The target is a cupin type-2 domain-containing protein. Its site combines a helix near the C-terminus with neighbouring strands and loops, and the binder is a 91-residue helical minibinder.

Target sequence: MSATNQPSVVGPEEGESVHLGGTRIRILEDGSTTDHRLGIGEITIAPHTEGPPQHRHAQHDEGFYVVSGTVRFTVGETTYEAPAGTLAMIPPGAPHTFANPGDEPAVLLNTFTPDLYVQYFRDLRDMIAEGRKVTPEATVAVMSRYATVPATDFA

Starting binder: HLTRQERYEIILEEFEKLEAEFLEFYEESRKDVAEDESLTEEEAADRFELLDAAKEFVENAFESVVENGDEIAKIAARDLFRFLQKYFANR

Here is the predicted structure of the unmutated complex.
Amino acid sequence: MSATNQPSVVGPEEGESVHLGGTRIRILEDGSTTDHRLGIGEITIAPHTEGPPQHRHAQHDEGFYVVSGTVRFTVGETTYEAPAGTLAMIPPGAPHTFANPGDEPAVLLNTFTPDLYVQYFRDLRDMIAEGRKVTPEATVAVMSRYATVPATDFA
Amino acid sequence: HLTRQERYEIILEEFEKLEAEFLEFYEESRKDVAEDESLTEEEAADRFELLDAAKEFVENAFESVVENGDEIAKIAARDLFRFLQKYFANR
């Protein structure tokens, strides 16, 4: 579907949602209206929810703006406690993950430039819908399709 | 300190070595999965999918290294390879 010359408006009750354990991703812009220059999601992280193992993206910058709550970002060996109003910009190559260790839900605005990684969430959802187990090997295979790998070296 | 061309040549040489080691590992790992009677069909398929996705990743990374001297692509390919080595070593 080609982009049009019309604005894209996604209200608070709209947007495709993907549920992955204690984390919900509401897809706000999958890149289809930006000629793949930008993807945007809203991530809601339940209390006491750990993130994935650290990983790195080879081809995109990833932004995390904390809308509400507090998020713990880990970048390599450094940990940041990020209250609402904080932006973490993760450049290509930087190992990172995030978590919500607190007692309240946390909400992040998540950006991808370019939009490459938005499709990862859909692929993972589709794998679950097909009845496949979400194993480490299956997850890493999906990640690698979107220039993303587990981080094993933080230098 | 290195010139841009010298950095490119080092990155390319390191990647070519990494790629050669990965391809040898890839072939041996596919053989090991195919011969492992303890794996269910689903478990074997997942492992084949991982190996093939990784091979495609390394091929794409090679293109980026050749075209752009992309050190980030090299680092990512190395990390993926190290992950796979650890994963398959525990079988």
């Amino acid at each position: 579907m080609s982009a049009t010359n019309q604005p894209s408006v996604v209200g608070p009750e709209e947007g495709e949602s993907v549920h992955l354990g204690g984390t919900r991703i509401r897809i706000l812009e999958d890149g289809s209206t930006t000629d793949h220059r930008l993807g945007i999601g809203e991530i809601t992280i339940a209390p006491h929810t750990e993130g994935p193992p650290q990983h790195r993206h080879a081809q995109h910058d990833e932004g995390f703006y904390v809308v509400s709550g507090t998020v713990r970002f880990t970048v390599g060996e450094t940990t940041y406690e990020a209250p609402a109003g904080t932006l973490a910009m993760i450049p290509p190559g930087a190992p990172h993950t995030f978590a919500n260790p607190g007692d309240e839900p946390a909400v992040l605005l998540n950006t991808f430039t370019p939009d490459l990684y938005v499709q990862y969430f859909r692929d993972l959802r589709d794998m679950i819908a097909e009845g496949r187990k979400v194993t480490p090997e299956a997850t890493v295979a999906v990640m690698s399709r979107y220039a993303t790998v587990p981080a094993t070296d933080f230098a | 300190h290195l010139t841009r061309q010298e950095r490119y040549e080092i990155i390319l040489e390191e990647f070519e070595k990494l790629e050669a080691e990965f391809l040898e590992f890839y072939e041996e790992s596919r053989k090991d999965v195919a011969e492992d009677e303890s794996l269910t069909e689903e478990e074997a398929a997942d492992r084949f999918e991982l190996l093939d996705a990784a091979k495609e990743f390394v091929e794409n990374a090679f293109e980026s290294v050749v075209e752009n001297g992309d050190e980030i692509a090299k680092i990512a390919a190395r990390d993926l390879f190290r992950f796979l080595q650890k994963y398959f070593a525990n079988r």

Every structure and binding verdict here comes from computation, not experiment.

## Round 1

Q: Binder Ile72 rests against target Ala58 and Pro92, and Tyr87 hydrogen-bonds to target Glu137. What does Ile72Gly + Tyr87Leu do?

A: The pair is expected to reduce affinity, so the starting design stays. Gly72 makes no lasting contact, and Leu87 touches target Glu137 without a hydrogen bond. Either loss could be responsible.

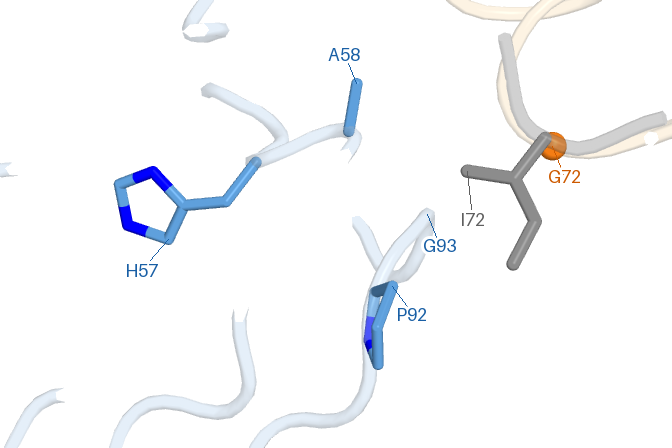
Ile72Gly near target Ala58 and Pro92, with the old side chain gray, the new residue orange and target residues blue. Here and below, any dashes link polar atoms that lie close in one sampled model; the text follows the consensus of the predictions, so the two can differ.

## Round 2

Q: Binder Phe57 lies across target Ser144, Ala147 and Val149, while Phe88 has no steady partner. How does Phe57Leu + Phe88Leu fare?

A: The predicted effect is positive, and both edits are kept. Leu57 gives up target Val149, which binder Ala76 now meets, and binder Tyr87 reaches target Pro136. The helices may settle differently, but neither edit can be credited alone.

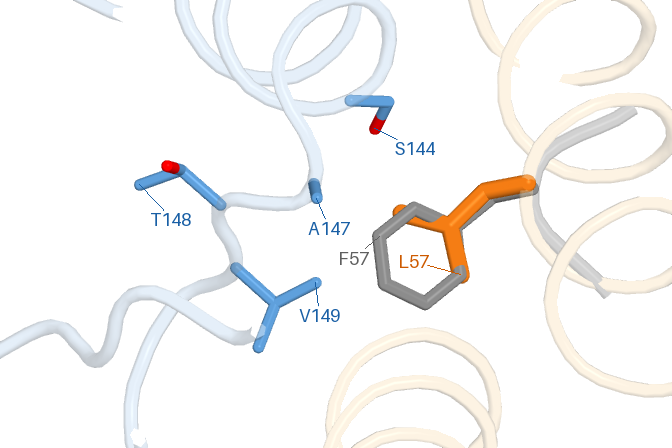
Phe57Leu beside target Ser144, Ala147 and Val149.

## Round 3

Q: Binder Glu42 grazes target Lys133, and Tyr87 contacts target Pro136 and Glu137. What follows from Glu42Gln + Tyr87Arg?

A: This is predicted to boost binding and becomes the best design so far. Arg87 stays against target Pro136 and forms a salt bridge with Glu137. That charge pairing is a plausible cause, since Gln42 only brushes target Arg132, though the edits are not separated.

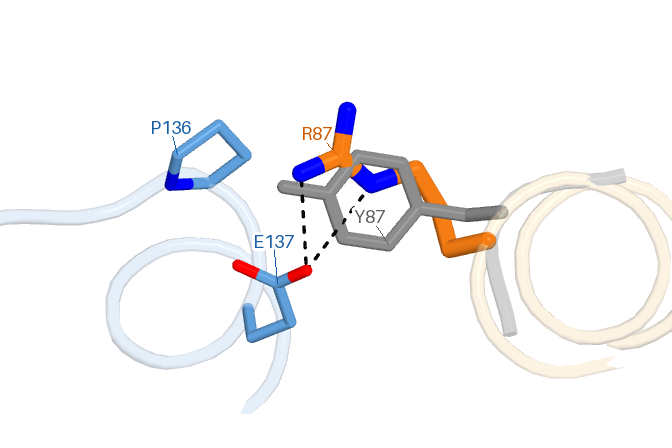
Tyr87Arg beside target Pro136 and Glu137.

## Round 4

Q: Binder Leu57 now touches only target Ser144, and Ile72 sits on target Ala58 and Pro92. What about Leu57Phe + Ile72Val?

A: Predicted binding is about the same, and neither edit is adopted. Phe57 adds target Ala147 and Val149, while Val72 adds target Gly93. Binder Arg82 slips off target Thr152, perhaps offsetting those gains.

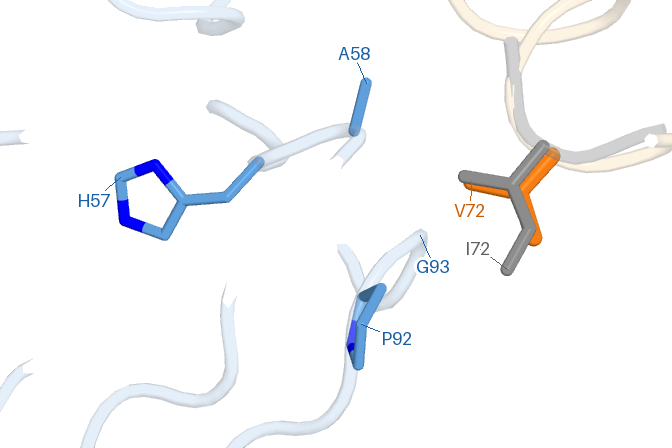
Ile72Val near target Ala58, Pro92 and Gly93.

## Round 5

Q: Binder Ala76 abuts target Val149, and Arg87 pairs with target Glu137. What does Ala76Phe + Arg87Leu bring?

A: It is expected to reduce affinity sharply and is dropped. The binder cannot be placed reliably, leaving its contacts unknown. A phenyl ring may not fit where a methyl group sat, and leucine cannot form a salt bridge.

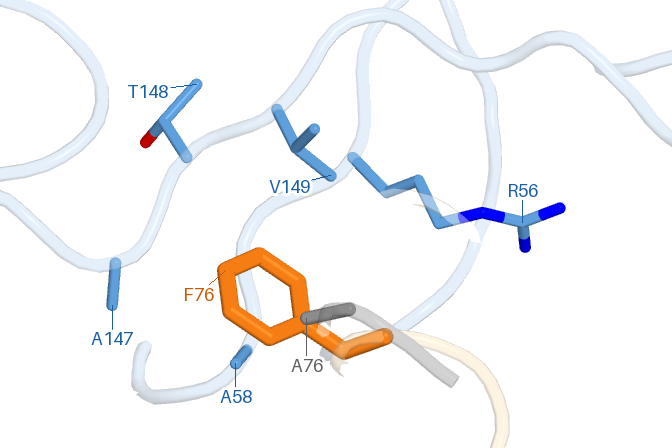
Ala76Phe with target Arg56, Ala58 and Val149.

## Round 6

Q: Binder Phe83 nestles among target Pro136, Val140 and Pro150, while Arg87 bridges to target Glu137. How does Phe83Tyr + Arg87Leu compare?

A: The predicted effect is roughly neutral, so the best design so far stands. Tyr83 trades target Pro136 for Thr152, and Leu87 merely leans on target Glu137. Binder Arg47 now pairs with that glutamate, which may compensate.

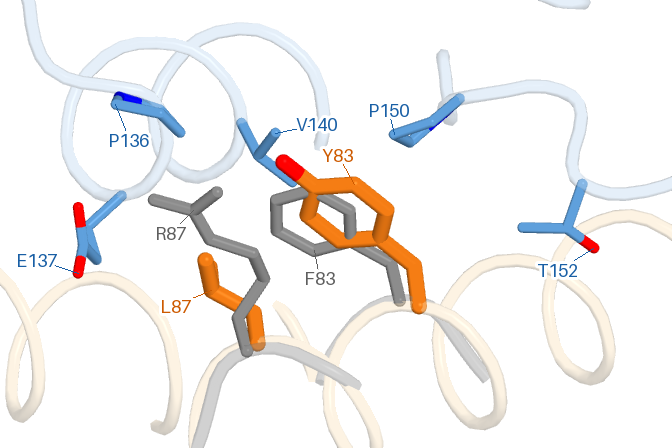
Phe83Tyr + Arg87Leu among target Pro136, Glu137, Val140, Pro150 and Thr152.

## Round 7

Q: Binder Leu57 touches target Ser144, while Glu28 and Phe62 lack steady target contacts. What comes of Glu28Asn + Leu57Phe + Phe62Tyr?

A: Together they are expected to enhance affinity, and all carry forward. Phe57 spans target Ser144, Ala147 and Val149, and binder Arg47 bridges to target Glu137. Broader packing may help, but Leu57Phe brings no net gain in round 4. Asn28 and Tyr62 stay off the target, so contacts cannot explain any part they play.

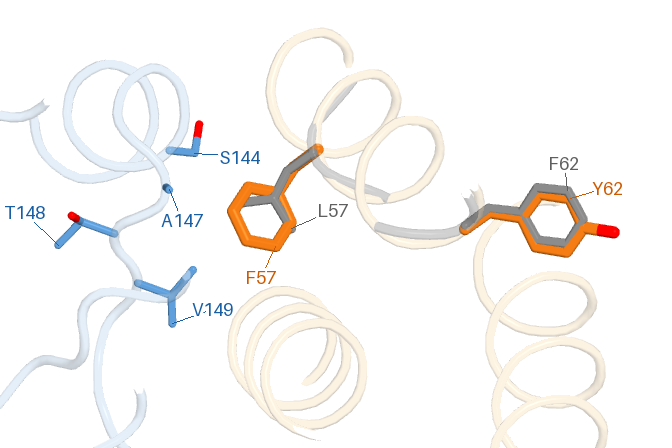
Leu57Phe + Phe62Tyr with target Ser144, Ala147 and Val149.

## Round 8

Q: Binder Ile72 covers target Ala58 and Pro92, and Phe83 meets target Pro136, Val140 and Pro150. What is the effect of Ile72Ser + Phe83Glu?

A: The predicted effect is strongly negative, and both are discarded. Ser72 hardly reaches the target, Glu83 loses target Pro136, and binder Arg87 loses its salt bridge. Polar groups probably suit these nonpolar patches poorly, as burying them costs their interactions with water.

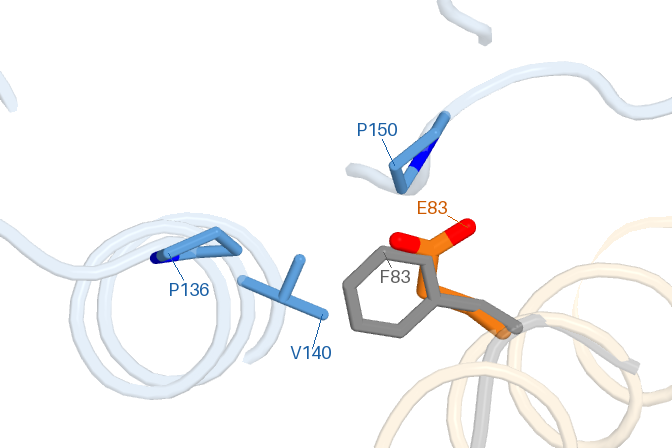
Phe83Glu with target Pro136, Val140 and Pro150.

## Round 9

Q: Binder Asp79 pairs with target Arg56 and hydrogen-bonds to target Thr152, while Phe83 occupies its proline-and-valine patch. What happens with Asp79Leu + Phe83Tyr?

A: The edits are predicted to diminish binding greatly and are not kept. No dependable bound arrangement emerges. Because Tyr83 is tolerated in round 6, losing the aspartate's charge and hydrogen bonding is the likelier cause.

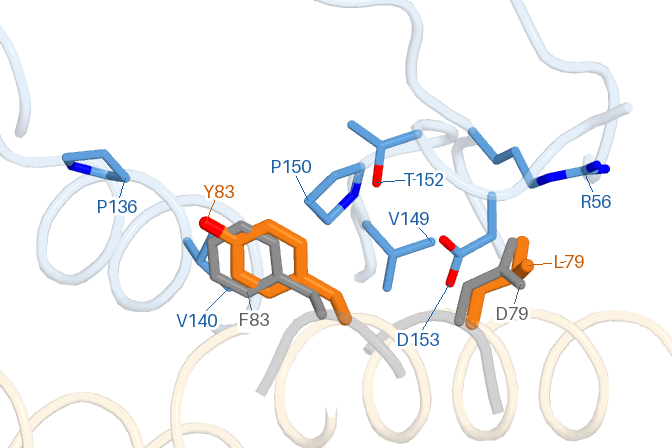
Asp79Leu + Phe83Tyr with target Arg56, Val140, Pro150 and Thr152.

## Round 10

Q: Binder Asp46, Arg47 and Asp79 form salt bridges with target Arg132, Glu137 and Arg56, respectively. How does Asp46Glu + Arg47Asn + Asp79Arg fare?

A: This set is expected to reduce affinity severely and is rejected. The modelled complex is too uncertain to read. Arg79 would bring positive charge toward target Arg56, a plausible repulsion, though the other edits may contribute.

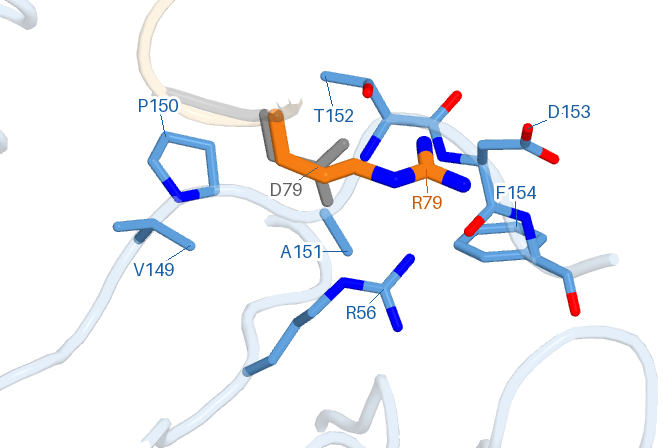
Asp79Arg, overlaid on the earlier design's pose, near target Arg56, Thr152 and Asp153.

## Round 11

Q: Binder Leu80 presses on target Val149, and Phe83 on target Pro136, Val140 and Pro150. What does Leu80Tyr + Phe83Tyr do?

A: A large negative effect is predicted, so neither stays. Tyr80 adds target Val140 and Ser144, but Tyr83 leaves target Pro136. Binder Leu50 also loses target Ala141, and Arg47 its salt bridge. The added bulk may wedge the binder's second helix away.

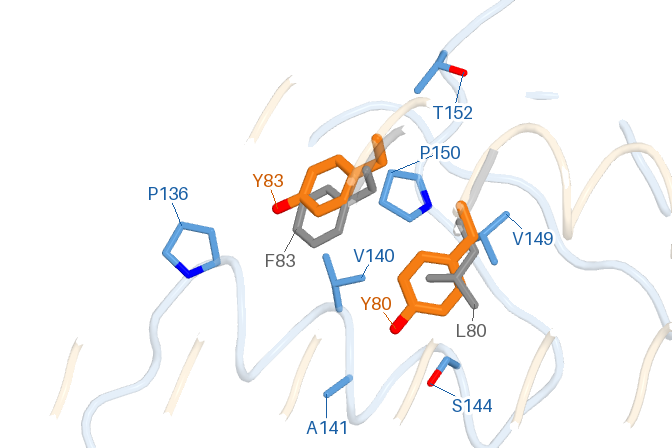
Leu80Tyr + Phe83Tyr among target Val140, Ser144, Val149 and Pro150.

## Round 12

Q: Binder Ala53 faces target Ala141, and Phe57 covers target Ser144, Ala147 and Val149. What about Ala53Leu + Phe57Leu?

A: The pair is predicted to diminish binding substantially and is set aside. Leu53 reaches target Arg145 as well, but Leu57 only skims its partners, and binder Glu49 parts from target Arg132. Since Leu57 is tolerated in round 2, crowding at position 53 seems the likelier problem.

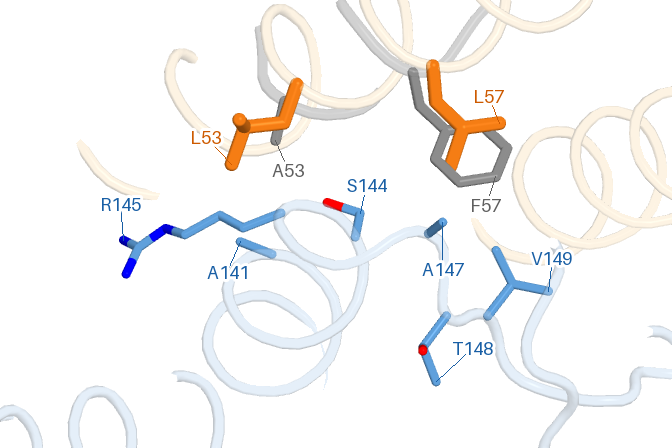
Ala53Leu + Phe57Leu beside target Ala141, Ser144, Arg145 and Val149.

## Round 13

Q: Binder Glu49 bridges target Arg132 and Arg145 and touches Ala141, while binder Val58 has no steady partner. What results from Glu49Asp + Val58Phe?

A: The combination is expected to enhance affinity and becomes the best design so far. Asp49 keeps only target Arg145, and Phe58 stays off the interface. Elsewhere, binder Arg78 pairs with target Asp153 and Leu80 meets target Ser144, although binder Asp79 nears the like-charged Asp153. A small repositioning may help, as the edited residues' own contacts do not explain the gain.

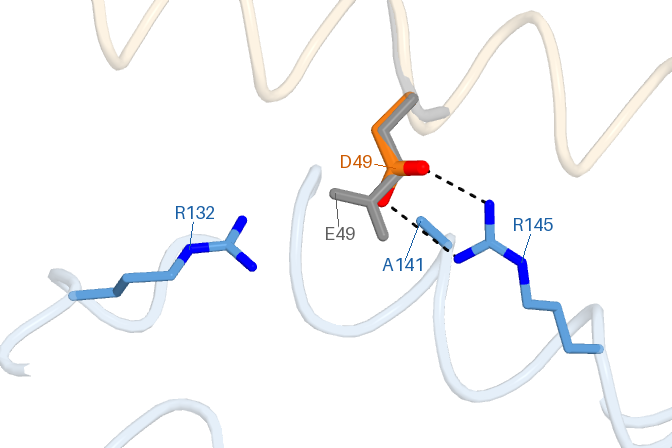
Glu49Asp with target Arg132, Ala141 and Arg145.

## Round 14

Q: Binder Arg78 pairs with target Asp153 while lying near target Arg56, and Phe83 contacts target Pro136, Val140 and Pro150. How does Arg78Ala + Phe83Ser compare?

A: Its predicted effect is heavily negative, and it is dropped. Ala78 loses touch with the target, Ser83 retains only target Pro150, and binder Arg82 also releases target Asp153. Lost nonpolar packing and lost charge pairing may both matter.

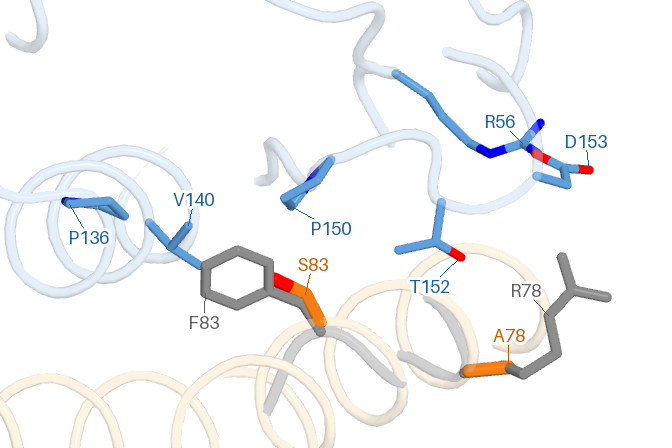
Arg78Ala + Phe83Ser with target Arg56, Val140, Pro150 and Asp153.

## Round 15

Q: Binder Ile75 lies along target Arg56, and Arg87 engages target Pro136 and Glu137. What follows from Ile75Glu + Arg87Lys?

A: This is predicted to diminish binding, so neither edit is kept. Glu75 finds no steady partner despite the nearby target arginine. Lys87 keeps target Pro136 but misses Glu137, and binder Arg78 loses target Asp153. Complementary charge apparently needs suitable reach and geometry too.

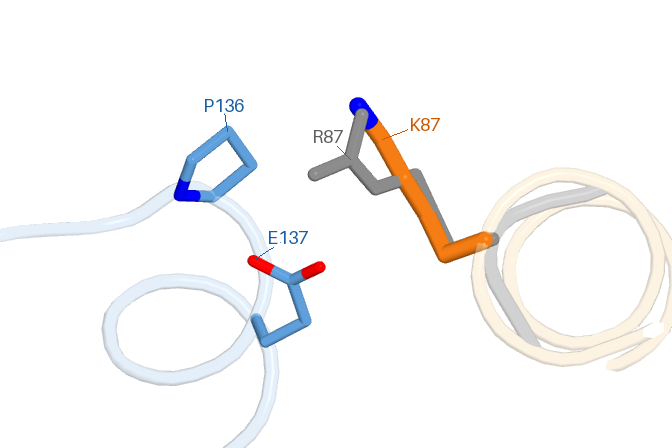
Arg87Lys beside target Pro136 and Glu137.

## The resulting design

The overall best comes from round 13 and is predicted to bind far better than the start. It carries Glu28Asn + Glu42Gln + Glu49Asp + Val58Phe + Phe62Tyr + Tyr87Arg + Phe88Leu, with position 57 back to phenylalanine.

Final binder: HLTRQERYEIILEEFEKLEAEFLEFYENSRKDVAEDESLTEQEAADRFDLLDAAKEFFENAYESVVENGDEIAKIAARDLFRFLQKRLANR

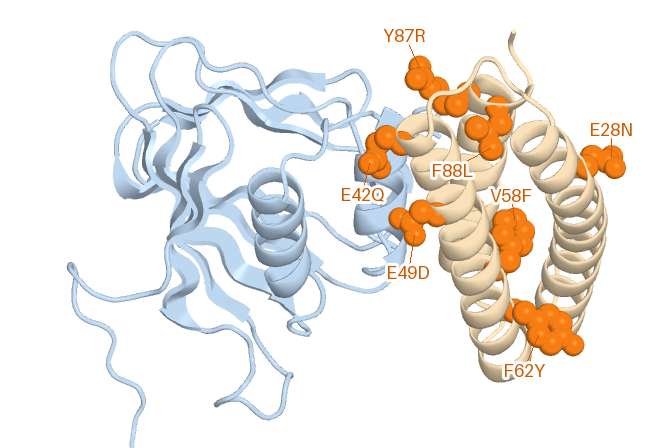
The final complex, with the target pale blue, the binder pale orange and side chains that differ from the start as orange spheres.

## What this target wants

The predictions favor a nonpolar centre on the binder's second and third helices. Leu50 and a small Ala53 meet target Ala141, Phe57 and Leu80 cover target Ser144 and Val149, and Phe83 sits among target Pro136, Val140 and Pro150. Ile72 extends this surface to target Ala58 and Pro92, and Ile75 to target Arg56.

Around that centre, they favor matched charges: binder Asp46, Asp49 and Asp79 opposite target Arg132, Arg145 and Arg56, respectively, binder Arg78 and Arg82 by target Asp153, and binder Arg87 by target Glu137.

Because the edits come in groups, single-position lessons remain inferences. Still, the predictions argue against bulky replacements at binder positions 53, 76 and 80, glycine or serine at 72, serine or glutamate at 83, and removing the negative charge at 79.